# Fitting an antibody to a PemK/MazF family toxin

A phenylalanine on one of the target's strands offers a flat, hydrophobic ring within reach of both antibody chains. Around it lie other aromatic side chains, prolines and several charged residues. The target is a type II toxin-antitoxin system PemK/MazF family toxin from Hymenobacter sp. CCM 8763, possibly just one domain of it.

Target sequence: MVVGTLVRSPVPDTTPPKFKFWVIIGFADEGAEMGVVYLNTQPNAFIQRNPVLAALQMPVRHDARNLVDYDCYADCTELKRKSTAAIQQQLADEPAFVRGILEPAELAVLQAALRTSPKISPRDKKRFGIW

The binder is an antibody Fv, made of heavy and light variable domains.

Starting design: VH: EVQLLESGGGLVQPGGSLRLSCAASGFTISNYEMSWVRQAPGKGLELVSDILNKWLGSATYYSDSVKDRFTISRDDSKNTLYLQMNSLRAEDTAVYYCTVDKYGYGSYWGQGTLVTVSS VL: DIQLTQSPSSLSASVGDRVTITCRASQSIIIDPNSVLHWYQQKPGKAPKLLIYRVSNLQSGVPSRFSGSGSGTDFTLTISSLQPEDFATYYCQHYELLGTTFGGGTKVEIK

The predicted pose of the binder on its target:
Amino acid sequence: MVVGTLVRSPVPDTTPPKFKFWVIIGFADEGAEMGVVYLNTQPNAFIQRNPVLAALQMPVRHDARNLVDYDCYADCTELKRKSTAAIQQQLADEPAFVRGILEPAELAVLQAALRTSPKISPRDKKRFGIW
Amino acid sequence: EVQLLESGGGLVQPGGSLRLSCAASGFTISNYEMSWVRQAPGKGLELVSDILNKWLGSATYYSDSVKDRFTISRDDSKNTLYLQMNSLRAEDTAVYYCTVDKYGYGSYWGQGTLVTVSS
Amino acid sequence: DIQLTQSPSSLSASVGDRVTITCRASQSIIIDPNSVLHWYQQKPGKAPKLLIYRVSNLQSGVPSRFSGSGSGTDFTLTISSLQPEDFATYYCQHYELLGTTFGGGTKVEIK
């Protein structure tokens, strides 16, 4: 698993728990923890009404690579944390959850947006290598 | 190769009970959403019950028509899905299909087992 | 819960005809990983078989004469040139975690 890997998997931390597309942005604690960005079909109404948060919804387009099933927005307002060991086990059980890897230019767009997010602490930006 | 083999159907009187089984092969059932879907003679398809994959907490769902009478479960060691049907009624007469969903990419269906509830 | 209304409920057609079946949702369906529309084919005495997944994608082994389209509340299944083996009942499904629903079906019969 590398930075820029795009995954479609069940995630337990949403309400209700559901399938999400997400992208690995960085690793912390000698690789024990990963920071990820969730993708949505559309930003929610709260995000849409806040210009700062709306500016952090970065397009991820469906194309021939089939990384996503449809056009999405990466929610670069937040960085979600996942256990690397837990994800490694899930992907060993179901390798098809990995969709591919973003191009470096696409990843850089997400990282740049995350650097400007007021909802991510400077410490977390540094820990996950998006400073 | 994915295979689903339902069993346990038959003739039962109103108020009786049956347990349906669905033996799965070619995949690990706890990794997938599994369902029971029924079809009354000459009628359409109706969801009976769902159980989600292990990563979604194996949460269960029941249609209103069977809630509190039917119980979905699975035995991971036997790779088998069950439907316990209690307090059966004439309107429960149907072919019962076991299905597995491919993570939102559609379902594979077994051949079904007939349940007839009649005096 | 989203209700699906299929139309027509039945139709008669000849081999070679273009057939269009509609599925209308009671509310707009926003397609995402957890909410999608599929189409199934069912022949008498057989289990339903996946035909089209995620609105417009053909399942492996399905002939290219089948196609799906739609968004919002209106979805269609089209058979461009009906063949003898296509006489069956077709169901749309709204897949949703913990709440899948089916249309009432459309029976396609030989004229």

Residues are numbered sequentially along each chain. All structures and binding effects here come from a prediction model, not from experiments. Each trial mutates the template, meaning the best design so far, and is compared with it.

At the start, heavy Trp55, Leu56, Tyr103 and Tyr105 lie against the target, with heavy Leu56 and Tyr103 touching that phenylalanine, Phe19. Light Pro33, Asn34 and Leu97 also pack against it.

## Trial 1: Heavy 53 and 103, light 34

Isoleucine goes in place of heavy Asn53, and phenylalanine in place of both heavy Tyr103 and light Asn34. Predicted affinity falls sharply, and the model cannot place the antibody reliably.

In the template, heavy Asn53 only grazes the target. Heavy Tyr103, in CDR-H3, packs against target Phe19 and Phe97 and hydrogen bonds to Glu94, while light Asn34, in CDR-L1, bonds to the backbone of Phe19. Phenylalanine has no polar group to make either bond, a plausible cause, though the mutations cannot be judged separately.

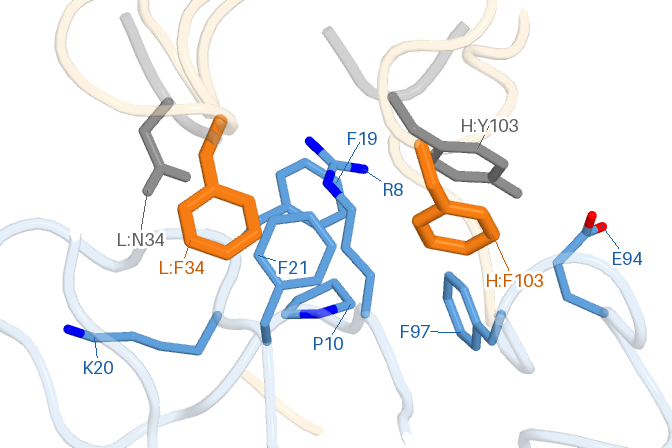
Phenylalanines in place of heavy Tyr103 and light Asn34 near target Phe19, Glu94 and Phe97, with old side chains gray, new ones orange and target residues blue. These views use one predicted model apiece and draw its polar contacts as dashes; the discussion ignores those that don't recur across predictions.

## Trial 2: Light 31, 33 and 98

With leucine in place of both light Ile31 and Pro33, and arginine in place of light Leu98, predicted affinity rises. All three mutations enter the template.

Light Leu33 keeps the proline's packing against target Phe19, Phe21 and Tyr70, adds Arg8 and Lys20, and shifts its backbone hydrogen bond from Arg8 to Tyr70. In CDR-L3, light Arg98 reaches target Pro16, where leucine had no lasting contact. Light Leu31 gives up the isoleucine's contacts with target Thr41 and Tyr70. The added packing may outweigh that loss, but no one mutation can take the credit.

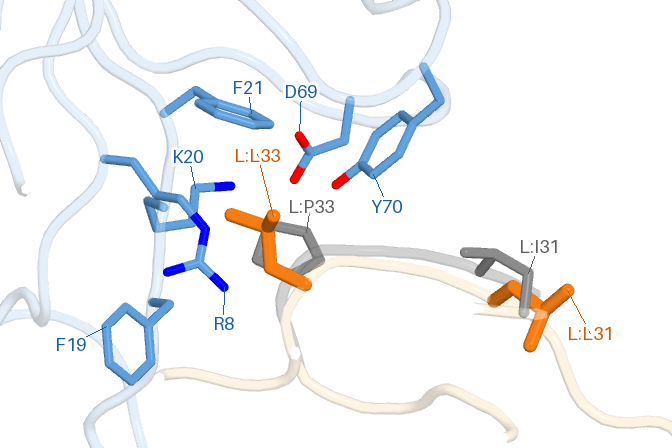
Leucines in place of light Pro33 and Ile31, beside target Arg8, Phe19, Phe21 and Tyr70.

## Trial 3: Heavy 54, light 33 and 98

This trial puts glutamate in place of heavy Lys54, glutamine in place of light Leu33 and tyrosine in place of light Arg98. Predicted affinity falls steeply, with no trustworthy binding arrangement.

Heavy Lys54, in CDR-H2, forms a salt bridge with target Asp93, which glutamate would repel. Glutamine at light 33 would bring a polar amide among the target's aromatic rings. Either could contribute, as could losing light Arg98.

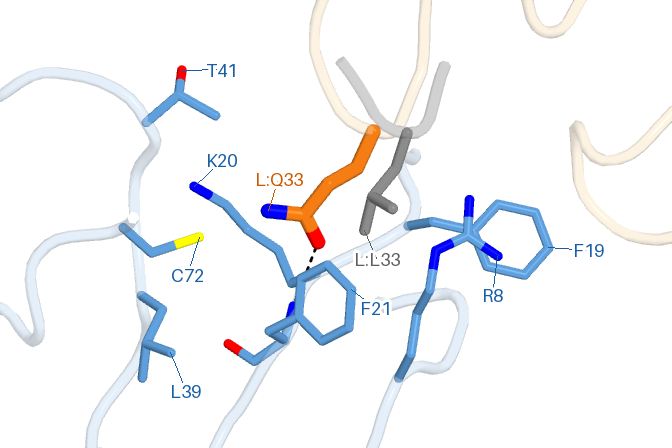
Glutamine in place of light Leu33, near target Phe19, Lys20 and Phe21.

## Trial 4: Heavy 32 and 103

Arginine in place of heavy Tyr32, together with lysine in place of heavy Tyr103, brings a large fall in predicted affinity.

Heavy Tyr32, in CDR-H1, hydrogen bonds to target Glu94, whereas the arginine finds no steady partner. Heavy Lys103 forms a salt bridge with Glu94 but loses the tyrosine's packing against target Phe19 and Phe97. Heavy Tyr105 also stops packing against target Arg8. A new charge pair seems poor compensation for the lost aromatic packing.

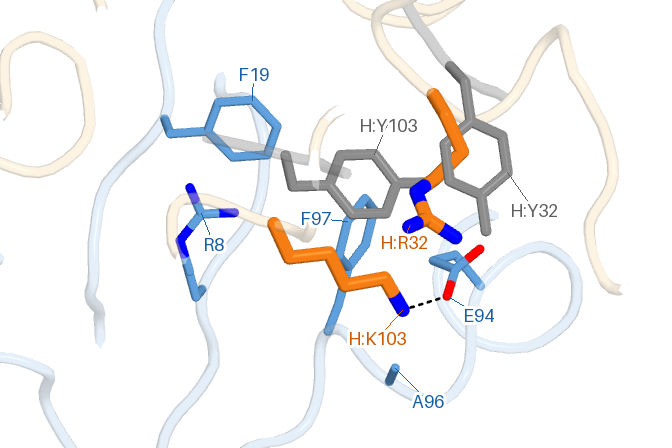
Lysine in place of heavy Tyr103 and arginine in place of heavy Tyr32, with target Phe19, Glu94 and Phe97.

## Trial 5: Heavy 56

Phenylalanine goes in place of heavy Leu56. Predicted affinity rises, and the mutation is carried forward.

In the current template, this CDR-H2 leucine touches target Pro10, Pro17 and Lys18. Phenylalanine keeps these and also reaches Phe19. Aromatic rings sit well against prolines and other rings, so fuller coverage of this patch probably explains the gain.

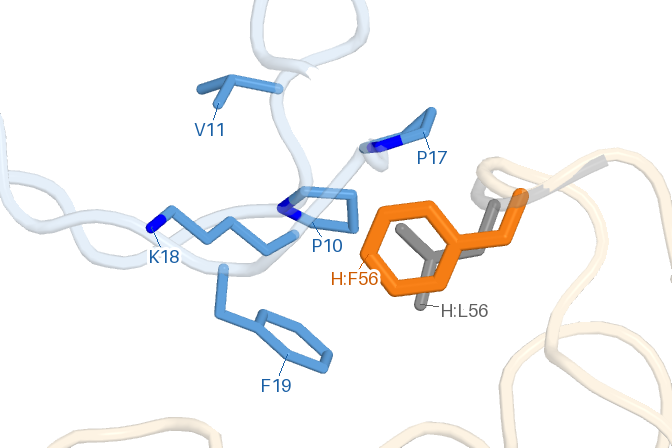
Phenylalanine in place of heavy Leu56, among target Pro10, Pro17, Lys18 and Phe19.

## Trial 6: Heavy 55 and 103, light 34

The mutations are histidine in place of heavy Trp55, lysine in place of heavy Tyr103 and glycine in place of light Asn34. Predicted affinity falls a long way, and the complex becomes uncertain.

Heavy Trp55 spans target Pro10, Gln90, Asp93 and Phe97, a surface that the smaller histidine would struggle to cover. The other mutations remove a ring and an amide beside target Phe19, so several supports probably go at once.

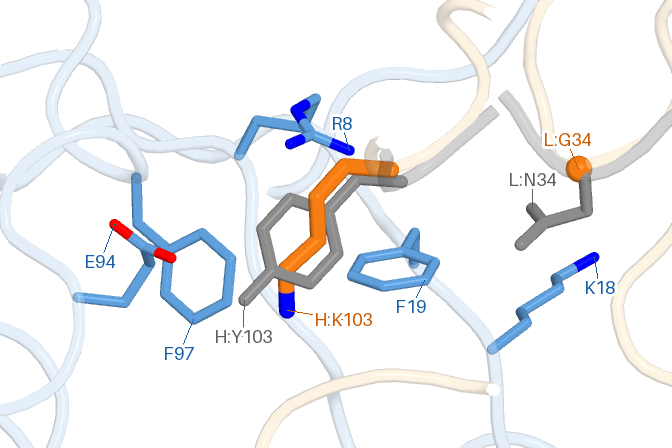
Lysine in place of heavy Tyr103 and glycine in place of light Asn34, overlaid on the earlier design's pose near target Lys18, Phe19 and Glu94.

## Trial 7: Heavy 56, light 34 and 98

With tyrosine in place of heavy Phe56, isoleucine in place of light Asn34 and lysine in place of light Arg98, predicted affinity falls sharply. No dependable pose emerges.

Tyrosine would add a hydroxyl to a largely nonpolar contact, and isoleucine's side chain cannot hydrogen bond to the backbone of target Phe19. Lysine keeps the charge of light Arg98 but may not reproduce its bond, present in this template, to the backbone of target Pro17.

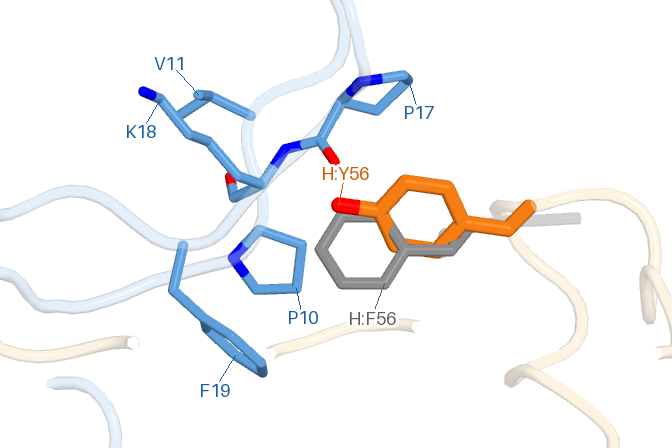
Tyrosine in place of heavy Phe56, overlaid on the earlier design's pose beside target Pro10, Pro17 and Phe19.

## Trial 8: Heavy 32 and 105

Tryptophan goes in place of heavy Tyr32 and arginine in place of heavy Tyr105. The fall in predicted affinity is large.

Heavy Trp32 gains packing against target Phe19, Glu94 and Phe97, and heavy Asn31 now bonds to Glu94, but heavy Tyr103 loses its hold on that glutamate. Heavy Tyr105 had packed against target Arg8 and Asp69 and hydrogen bonded to Asp69 and Arg99. Its replacement merely brushes Asn66, perhaps repelled by those target arginines.

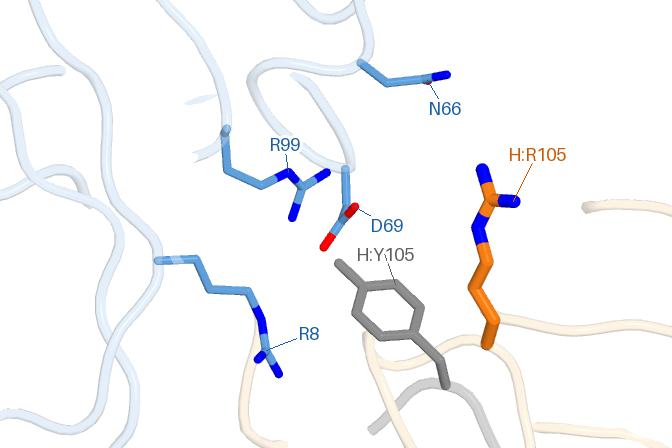
Arginine in place of heavy Tyr105, with target Arg8, Asn66, Asp69 and Arg99.

## Trial 9: Light 32

Tyrosine in place of light Asp32 makes predicted affinity fall steeply and leaves the antibody's position unresolved.

The aspartate rests against target Tyr70 in the template. That contact alone does not explain so large an effect. A bulky ring may crowd the site, or aspartate may help shape CDR-L1.

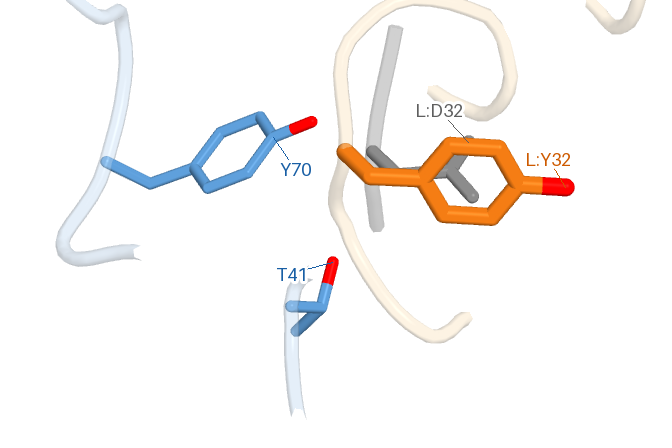
Tyrosine in place of light Asp32, overlaid on the earlier design's pose near target Thr41 and Tyr70.

## Trial 10: Heavy 103, light 33

Given arginine in place of heavy Tyr103 and tyrosine in place of light Leu33, predicted affinity falls.

Unlike the earlier lysine, heavy Arg103 keeps the packing against target Phe19 and Phe97 while forming a salt bridge with Glu94. Light Tyr33, however, loses target Phe19, Lys20 and the backbone bond to Tyr70, and light Asn34 stops packing against Phe19. The cost may therefore lie partly in a disturbed CDR-L1.

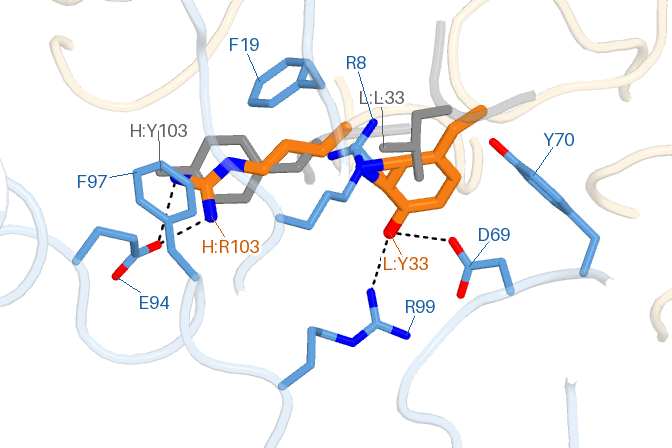
Tyrosine in place of light Leu33 and arginine in place of heavy Tyr103, around target Arg8, Phe19, Tyr70 and Glu94.

## Trial 11: Heavy 102, light 33

Asparagine goes in place of heavy Lys102, and proline in place of light Leu33. Predicted affinity rises, and both join the template.

Light 33 returns to its starting residue and regains its backbone bond to target Arg8, packing against Phe19, Phe21 and Tyr70. Contact with target Lys20 and the bond to Tyr70 go, and light Leu97 lets go of target Lys18. Neither residue at heavy 102 touches the target steadily. Proline may stiffen the loop, or shedding a positive charge may help, but the trial cannot tell these apart.

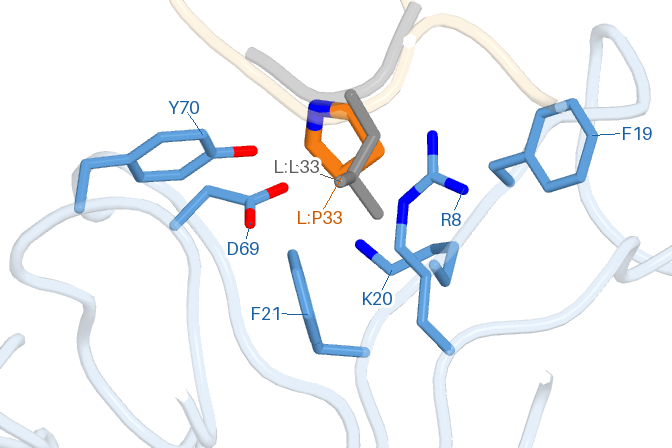
Proline in place of light Leu33, beside target Arg8, Phe19, Phe21 and Tyr70.

## Trial 12: Light 100

With serine in place of light Thr100, predicted affinity is essentially unchanged, and the template keeps threonine.

Neither residue at this CDR-L3 position has a lasting target contact, so removing a methyl group presumably matters little.

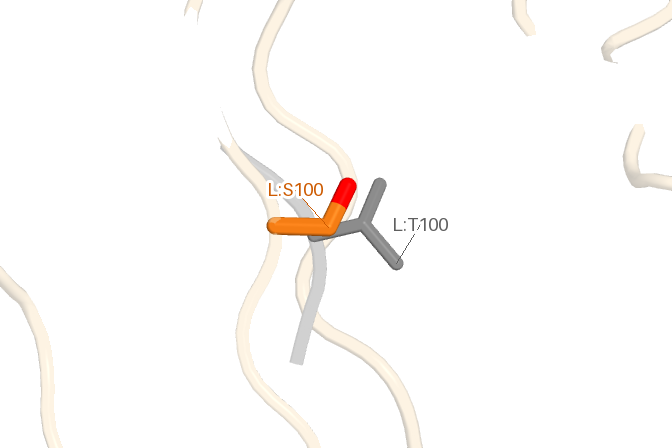
Serine in place of light Thr100, with no target residue close enough to draw.

## Trial 13: Heavy 32

Lysine goes in place of heavy Tyr32, and predicted affinity rises. The template takes the mutation.

The hydrogen bond to target Glu94 disappears, and lysine makes no steady contact of its own. Elsewhere, light Leu31 settles against target Tyr70 and light Leu97 regains Lys18. A small shift of the whole antibody may be responsible, but the local contacts do not explain the gain.

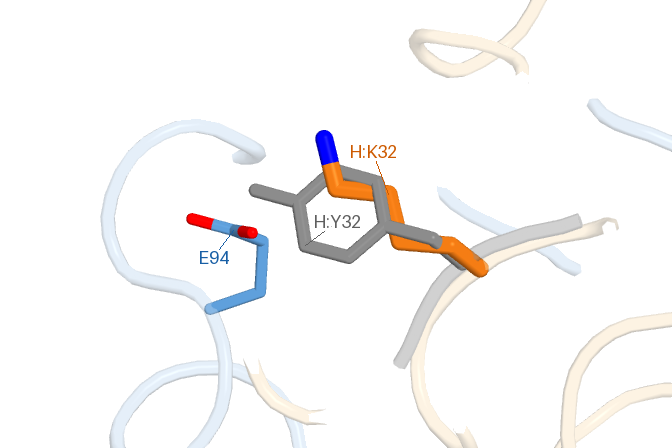
Lysine in place of heavy Tyr32, near target Glu94.

## Trial 14: Heavy 56 and 103

Tyrosine in place of heavy Phe56 accompanies methionine in place of heavy Tyr103. Predicted affinity falls sharply, and the model settles on no convincing complex.

Both positions border target Phe19. Methionine lacks the ring and hydroxyl that heavy Tyr103 sets against target Phe97 and Glu94, while heavy Tyr56 again adds polarity beside the target's prolines. Their separate effects remain unknown.

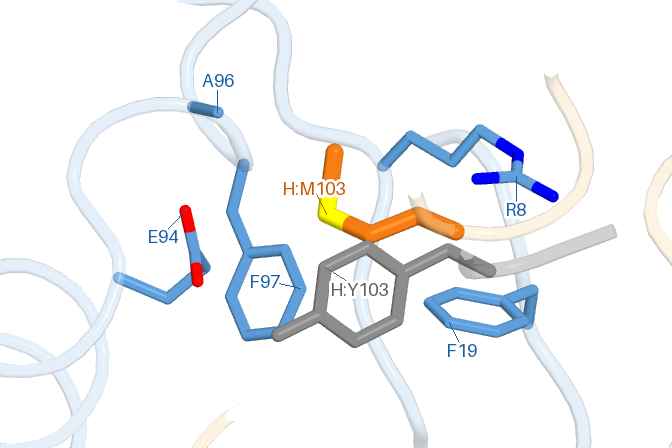
Methionine in place of heavy Tyr103, with target Arg8, Phe19, Glu94 and Phe97.

## The resulting design

The best design is the template from trial 13, with a confidently modelled interface and predicted affinity far above the start. It carries heavy Lys32, Phe56 and Asn102, and light Leu31 and Arg98.

Final design: VH: EVQLLESGGGLVQPGGSLRLSCAASGFTISNKEMSWVRQAPGKGLELVSDILNKWFGSATYYSDSVKDRFTISRDDSKNTLYLQMNSLRAEDTAVYYCTVDNYGYGSYWGQGTLVTVSS VL: DIQLTQSPSSLSASVGDRVTITCRASQSIILDPNSVLHWYQQKPGKAPKLLIYRVSNLQSGVPSRFSGSGSGTDFTLTISSLQPEDFATYYCQHYELRGTTFGGGTKVEIK

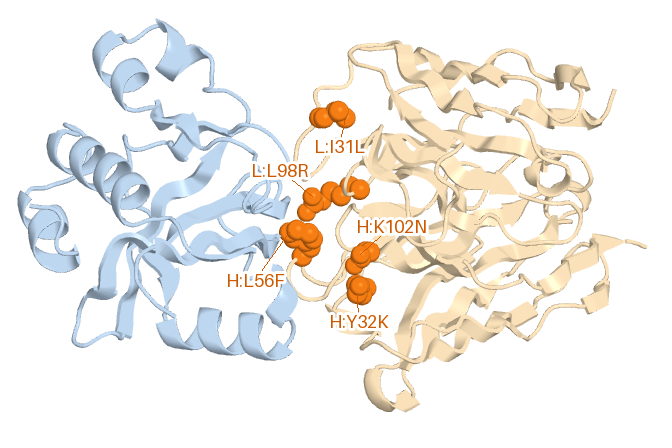
The whole final complex, with the target pale blue, the binder pale orange and side chains that differ from the start as orange spheres.

## What this target wants

The predictions favor surrounding target Phe19 from both chains: phenylalanine at heavy 56, tyrosine at heavy 103, and a compact proline, a hydrogen-bonding asparagine and a leucine at light 33, 34 and 97. Heavy Trp55 supplies a broad ring across target Pro10 and Phe97.

Polar partners complete the modelled interface. Heavy Tyr103 bonds to target Glu94 and heavy Tyr105 to Asp69 and Arg99, while heavy Lys54 pairs with Asp93 and light Arg54 with Asp69. At heavy 32, lysine is favored over tyrosine despite making no steady contact.

The predictions argue against tyrosine at light 32. They also discourage replacing heavy Tyr103, heavy Tyr105 or light Asn34, shrinking heavy Trp55, reversing the charge at heavy 54, or adding a hydroxyl to heavy Phe56, though each of these warnings rests on mutations tried only in combination.